# Fitting a helical minibinder to a Pacearchaeota phosphatase domain

This site poses a mixed chemical problem: a binder has to cover exposed hydrophobic side chains while accommodating the serines, asparagine and lysines around them, which are costly to bury without a partner. The target is a phosphotyrosine protein phosphatase I domain-containing protein from Candidatus Pacearchaeota, and the binder has 81 residues.

Target sequence: MKILLICKFNRFRSKIAESIFNKLNKNNKLKAKSAGIIMGRPISKEVLEASKEKGYVIKGKPQGISSDLLIWQDAIIIVADDVPTSLFKNNKKYGKKLIIWKIPDTDSNNKKELQKIIYQIEIKVKNLIKELK

Starting binder: GRLERIRRGKKIAKELIEALKNSKKGSFLKGILKAMYEELDRIEKKVEKGEATEKDREVEITVLNFLKLVERESAKFLRNQ

Predicted complex (target, then binder):
């Protein structure tokens, strides 16, 4: 099962979701990639440091949604409360899944604020992996 | 103004949908563009009536920015097919 994790900019929420998934997933039939609907600026040092302190290494640069990613995926998960989910409604029409995790964004450089959001995403990813066993 | 930008976005989406109509692998991009057009049309009508909400404004701005990415992706896709 190929999972596309989407947030607004792919510089925090969907990137950390991908990193958590890759670290915790033990099922080699599950794959995850992440993207944004708007091209984000580089991932901040503070996001990288807060993530690493929680045990998650974020790899790669922000990327936008592409036709290749849309064809590749079996499921889209929106990791955001600021992405219009109606834009992806046709995923269900093609027999694919659409899942919405309403995760807030933050512009905070505050490590504790970033890690609160990381924790919310961690819970969602853990539950996802458990359900997909 | 605001209505002019919304209407320009609708025009761009419609033109890209037409450009992709015969593309086998462009169906996902076309689906997103159709949904964008529908959202902008809905918001345009609410703006014209003075009924648009703060949420409608957030969706409007997000859709118009996402359209820039989808426009670039569509152009790249059309060159490579």
């Amino acid at each position: 099962m190929k999972i596309l994790l989407i947030c607004k900019f792919n510089r925090f929420r969907s990137k950390i979701a991908e990193s958590i998934f890759n670290k915790l997933n033990k099922n080699n039939k599950l794959k995850a990639k992440s993207a944004g609907i708007i091209m984000g600026r580089p991932i901040s040092k503070e996001v990288l440091e807060a993530s690493k302190e929680k045990g998650y290494v974020i790899k790669g640069k922000p990327q936008g949604i592409s036709s290749d990613l849309l064809i590749w995926q079996d499921a889209i998960i929106i990791v955001a409360d600021d992405v219009p989910t109606s834009l992806f409604k046709n995923n269900k029409k093609y027999g694919k899944k659409l899942i919405i995790w309403k995760i807030p964004d933050t512009d905070s450089n505050n490590k504790k604020e970033l890690q609160k959001i990381i924790y919310q995403i961690e819970i969602k990813v853990k539950n996802l992996i458990k359900e997909l066993k | 103004g605001r209505l002019e930008r919304i209407r320009r976005g609708k025009k761009i989406a419609k033109e890209l949908i037409e450009a992709l109509k015969n593309s086998k692998k462009g169906s996902f991009l076309k689906g997103i563009l159709k949904a964008m057009y529908e959202e902008l049309d809905r918001i345009e009508k609410k703006v014209e009536k003075g009924e648009a909400t703060e949420k409608d404004r957030e969706v409007e701005i997000t859709v118009l920015n996402f359209l820039k990415l989808v426009e670039r992706e569509s152009a790249k896709f059309l060159r490579n097919q």

Every structure and effect described here is computed rather than measured. Each variant is built on the running best, initially the starting binder, and compared with it. Residues belong to the binder unless marked as the target's.

## 1. K25L/F66Y

Lys25, on helix 2, makes a backbone hydrogen bond to target Ser67. Phe66, on helix 3, nestles among target Ile37, Ile65, Leu87 and Phe88. Should the binder carry K25L/F66Y, its predicted affinity falls sharply.

Leu25 touches target Ser67 and Ile71 without the hydrogen bond, while Tyr66 keeps the old ring's neighbours. Burying a hydroxyl among them may be costly, but either substitution could be responsible.

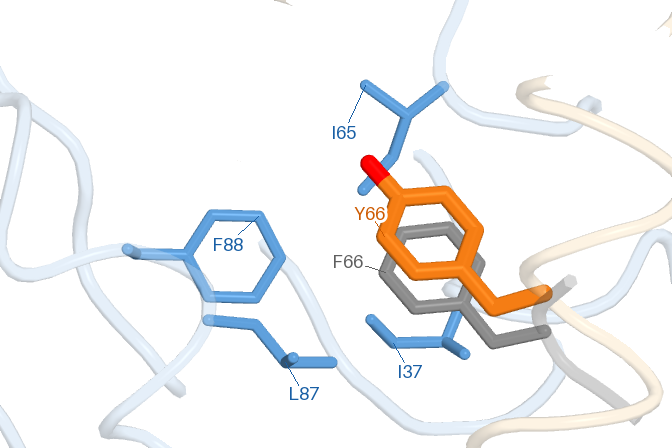
F66Y beside target Ile37, Ile65, Leu87 and Phe88, with the old side chain gray, the new one orange and target residues blue. These views use one predicted model apiece and draw its polar contacts as dashes; the discussion ignores those that don't recur across predictions.

## 2. A35I

Ala35, on helix 2, rests against target Leu87. The predicted change in binding for A35I is a large decrease.

Ile35 also reaches target Ser86 and Lys89, but Gly31 loses its hydrogen bond to target Asn90, Glu38 its salt bridge to target Lys89, and Phe28 its contact with target Ile71. The branched side chain probably wedges the helix away.

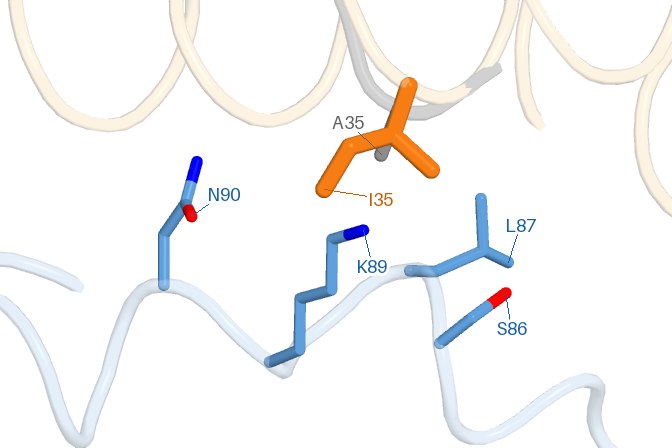
A35I with target Ser86, Leu87, Lys89 and Asn90.

## 3. F28V/V63M

Phe28, on helix 2, spans target Leu70, Ile71, Tyr94 and Lys96, and Val63, on helix 3, meets target Leu87. Modelled affinity after F28V/V63M stands below that of the running best.

Val28 no longer reaches target Ile71, although Phe77 picks up that contact and Met63 adds target Pro84. Losing the broad aromatic surface may outweigh these gains, though neither substitution is tested alone.

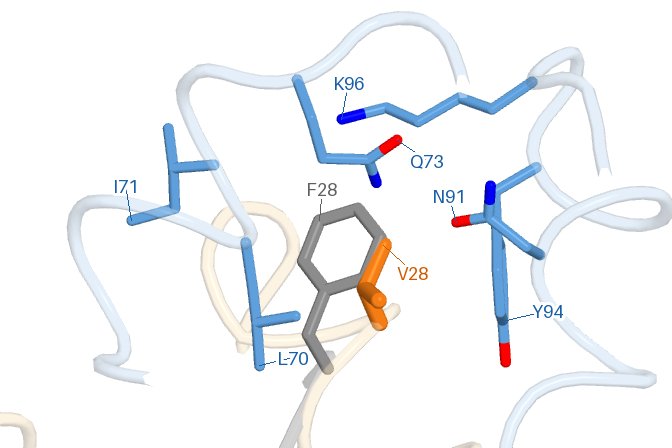
F28V with target Leu70, Ile71, Tyr94 and Lys96.

## 4. G31A/F77K

Gly31, on helix 2, forms a backbone hydrogen bond to target Asn90, and Phe77, on helix 3, leans on target Ser67. With G31A/F77K, affinity is expected to drop steeply.

The binder cannot be placed reliably, so contacts offer no explanation. A methyl group might crowd the backbone's close approach, but the new charge could also matter.

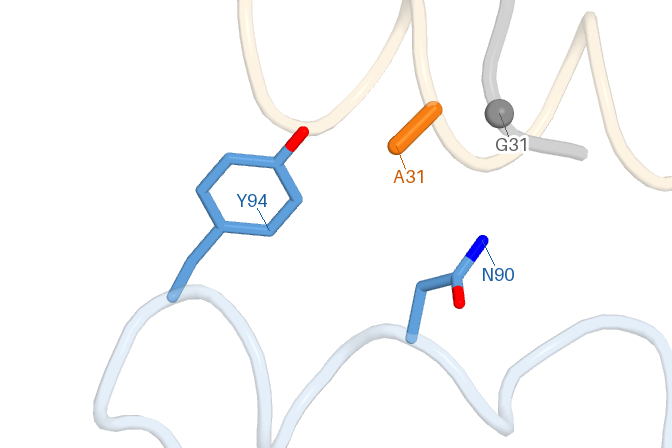
G31A near target Asn90 and Tyr94.

## 5. F66W

This substitution enlarges the Phe66 ring that sits among target Ile37, Ile65, Leu87 and Phe88. For predicted binding, F66W is very harmful.

No dependable bound arrangement emerges. A reasonable inference is that the indole is too large, or unsuitably shaped, for this hydrophobic patch.

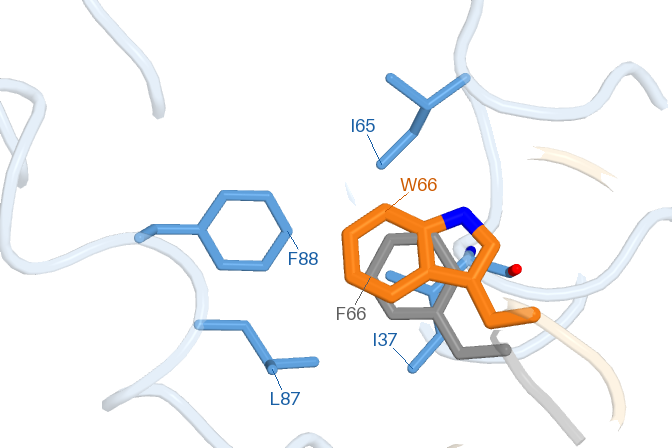
F66W among target Ile37, Ile65, Leu87 and Phe88.

## 6. K25T/T62H

Lys25 has its backbone hydrogen bond to target Ser67, and Thr62, on helix 3, lies against target Pro84. Should the binder carry K25T/T62H, its computed affinity falls a long way.

The binding geometry becomes uncertain. Histidine might crowd the proline, or β-branched threonine might disturb helix 2, but neither idea can be checked against contacts.

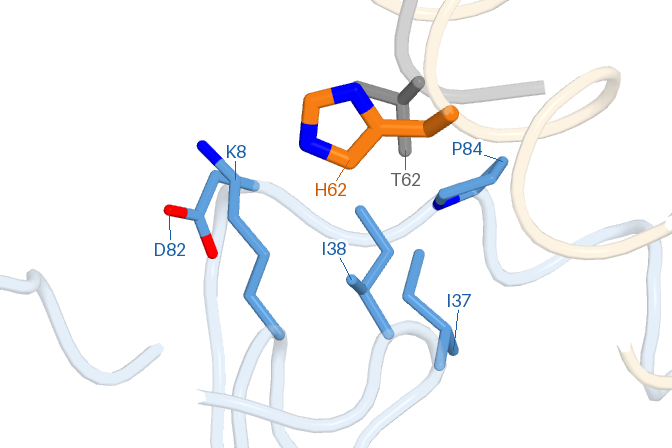
T62H with target Lys8, Ile37, Ile38, Asp82 and Pro84.

## 7. G31F/F66L

Gly31 hydrogen-bonds to target Asn90, while Phe66 covers the patch around target Leu87 and Phe88. The modelled effect of G31F/F66L is a large loss of binding.

Phe31 touches target Asn90, Lys93 and Tyr94, but the hydrogen bond goes, and Phe28 loses target Ile71 and Lys96. Leu66 only grazes target Ile37, Ile65 and Leu87. There may be too much bulk at one position and too little at the other.

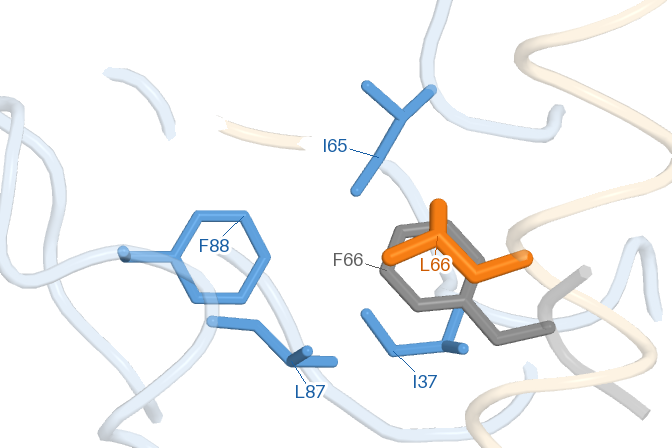
F66L with target Ile37, Ile65, Leu87 and Phe88.

## 8. S27T/N65E

Ser27, on helix 2, just brushes target Tyr94, and Asn65, on helix 3, contacts target Ile38. Predicted affinity after S27T/N65E stands above that of the running best, so both substitutions carry forward.

Thr27 settles against target Tyr94 and makes a backbone hydrogen bond to it, while Glu65 stays on target Ile38. Closer engagement of the tyrosine is a plausible cause, although Glu65 may contribute.

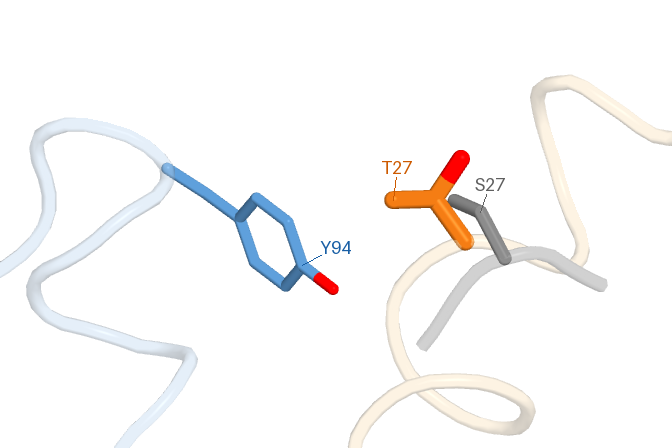
S27T beside target Tyr94.

## 9. T62I/E73V

Thr62 touches target Pro84. Glu73, also on helix 3, contacts target Ser66 and hydrogen-bonds to the backbone of target Ser67. With T62I/E73V, affinity is expected to decrease.

Ile62 adds contact with target Lys8. Val73 touches both serines, but its side chain cannot hydrogen-bond, and Thr27 also loses its bond to target Tyr94. The added nonpolar contact apparently fails to repay these losses.

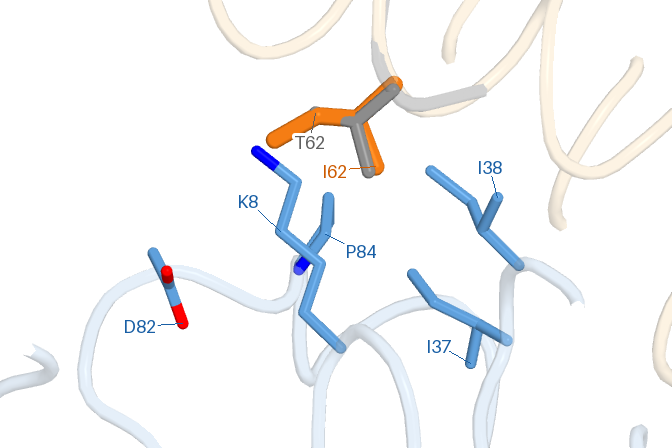
T62I with target Lys8, Ile37, Ile38, Asp82 and Pro84.

## 10. F66I/L69Y

Phe66 occupies its hydrophobic patch, and Leu69, one helical turn along, meets target Met39, Gly64 and Ile65. For modelled binding, F66I/L69Y is strongly detrimental.

The complex is too uncertain to show new contacts. An aromatic ring at position 69 seemingly cannot stand in for one at 66, and it may cause crowding of its own.

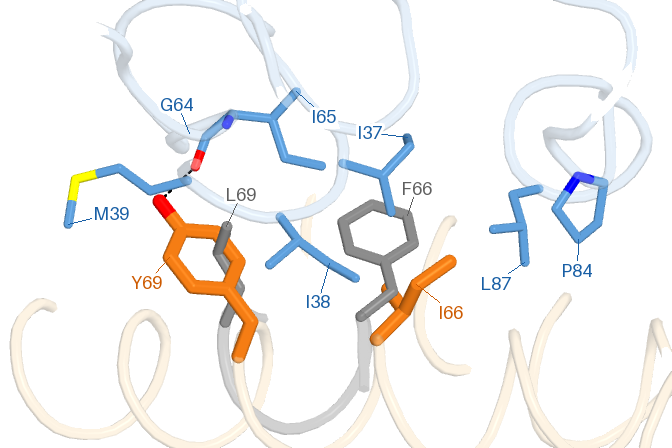
F66I/L69Y with target Ile37, Met39, Gly64, Ile65 and Leu87.

## 11. I32V/A35D

On helix 2, Ile32 contacts target Leu70 and Phe88, and Ala35 contacts target Leu87. Should the binder carry I32V/A35D, its predicted affinity falls markedly.

The shorter Val32 hardly reaches its neighbours. Asp35 hydrogen-bonds to the backbone of target Lys89 and Asn90 and to the latter's side chain. Those bonds may not compensate for looser packing and for stripping water from a carboxylate.

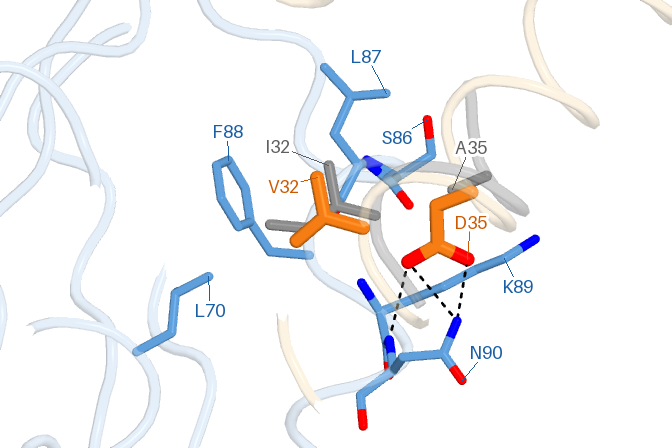
I32V/A35D with target Leu70, Leu87, Phe88, Lys89 and Asn90.

## 12. T27K/E65G

Thr27 touches and hydrogen-bonds to target Tyr94, and Glu65 rests on target Ile38. The computed change in binding for T27K/E65G is an increase, making this variant the running best.

Lys27 stays against target Tyr94 without the hydrogen bond, and Gly65 only skims target Ile37 and Ile38. The contacts do not explain the gain, though they suggest that bond is dispensable.

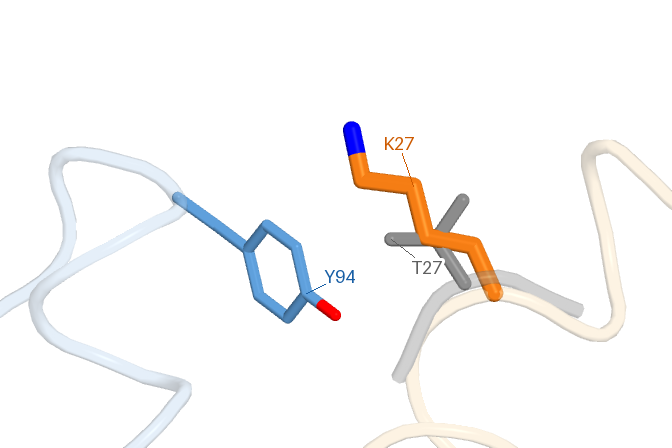
T27K beside target Tyr94.

## 13. A35D/F77K

Ala35 sits against target Leu87, while Phe77 now only brushes target Ser67. Predicted affinity after A35D/F77K stands far below that of the running best.

Asp35 hydrogen-bonds to target Asn90, and Lys77 forms a salt bridge with target Asp68. However, the binder shifts, losing the Lys25 bond to target Ser67 and the Phe28 contact with target Ile71. Aspartate is a likely suspect given this position's sensitivity, but lysine cannot be cleared.

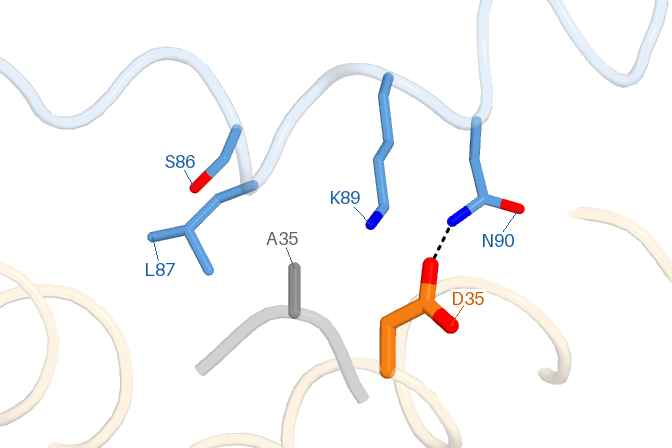
A35D with target Ser86, Leu87, Lys89 and Asn90.

## 14. K34E

Lys34, on helix 2, has no consistent contact with the target. With K34E, affinity is expected to stay about the same, and the substitution is not kept.

Glu34 scarcely reaches target Asn90. The position probably remains solvated enough to tolerate either charge.

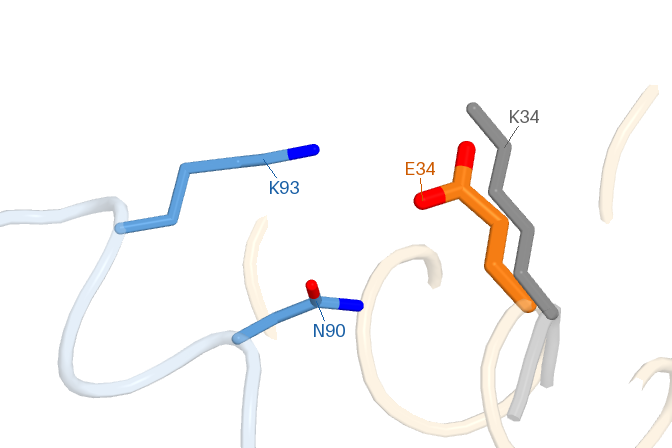
K34E near target Asn90 and Lys93.

## 15. F77V

Phe77, near the end of helix 3, makes only glancing contact with target Ser67. For predicted binding, F77V is beneficial, and it joins the running best.

Val77 touches that serine just as lightly, so contacts leave the gain unexplained. Perhaps a smaller side chain is easier to accommodate where a ring has little to cover.

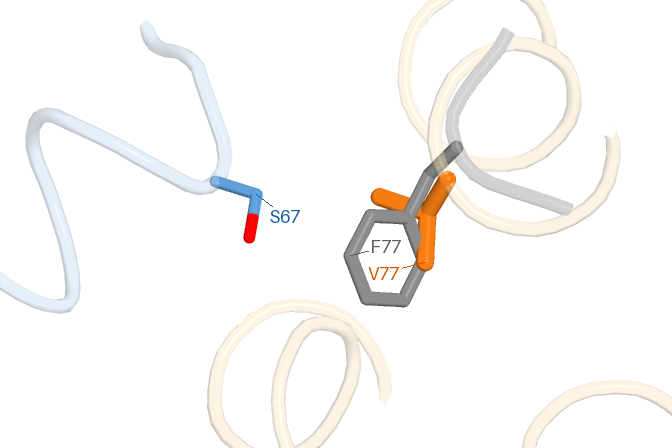
F77V beside target Ser67.

## 16. E39H

Glu39, on helix 2, hydrogen-bonds to target Ser86. Should the binder carry E39H, its modelled affinity holds roughly steady, so Glu39 stays.

His39 preserves the bond, suggesting that a polar partner suffices without a negative charge. Elsewhere, Lys25 gains contact with target Ile71, while Gly31 loses its bond to target Asn90.

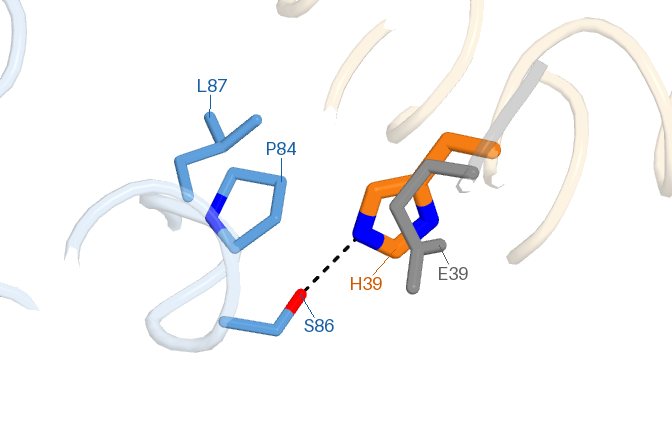
E39H with target Pro84, Ser86 and Leu87.

## What this target wants from a binder

The overall best is variant 15, which differs from the start by S27K/N65G/F77V. Its predicted binding is far better, and its interface is modelled with confidence.

Final binder: GRLERIRRGKKIAKELIEALKNSKKGKFLKGILKAMYEELDRIEKKVEKGEATEKDREVEITVLGFLKLVERESAKVLRNQ

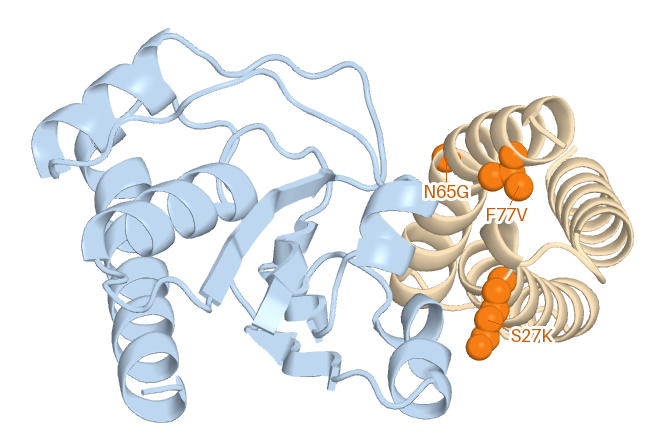
The final complex, with the target pale blue, the binder pale orange and side chains that differ from the start as orange spheres.

The predictions favor a closely fitted hydrophobic centre. Phe66 covers target Ile37, Ile65, Leu87 and Phe88, Phe28 spans target Leu70, Ile71, Tyr94 and Lys96, and Ile32 meets target Leu70 and Phe88. Met36, Val59, Val63 and Leu69 extend that surface. Every variant replacing Phe66 fares much worse, although only tryptophan is tested alone.

They also favor small residues, Gly31 and Ala35, where helix 2 passes target Leu87 to Asn90. Polar partners line the rim: Glu38 pairs with target Lys89, Thr62 with target Lys8, and either glutamate or histidine at 39 with target Ser86. The periphery is more flexible, with Val77 preferred to phenylalanine and Lys27 and Gly65 favored as a pair.

The predictions argue against bulk at 35 and, on evidence from paired substitutions, against charge there, enlarging 31, shrinking 28 or 32, and making 62 and 73 nonpolar. New hydrogen bonds or salt bridges are not expected to rescue binding when the surrounding fit suffers.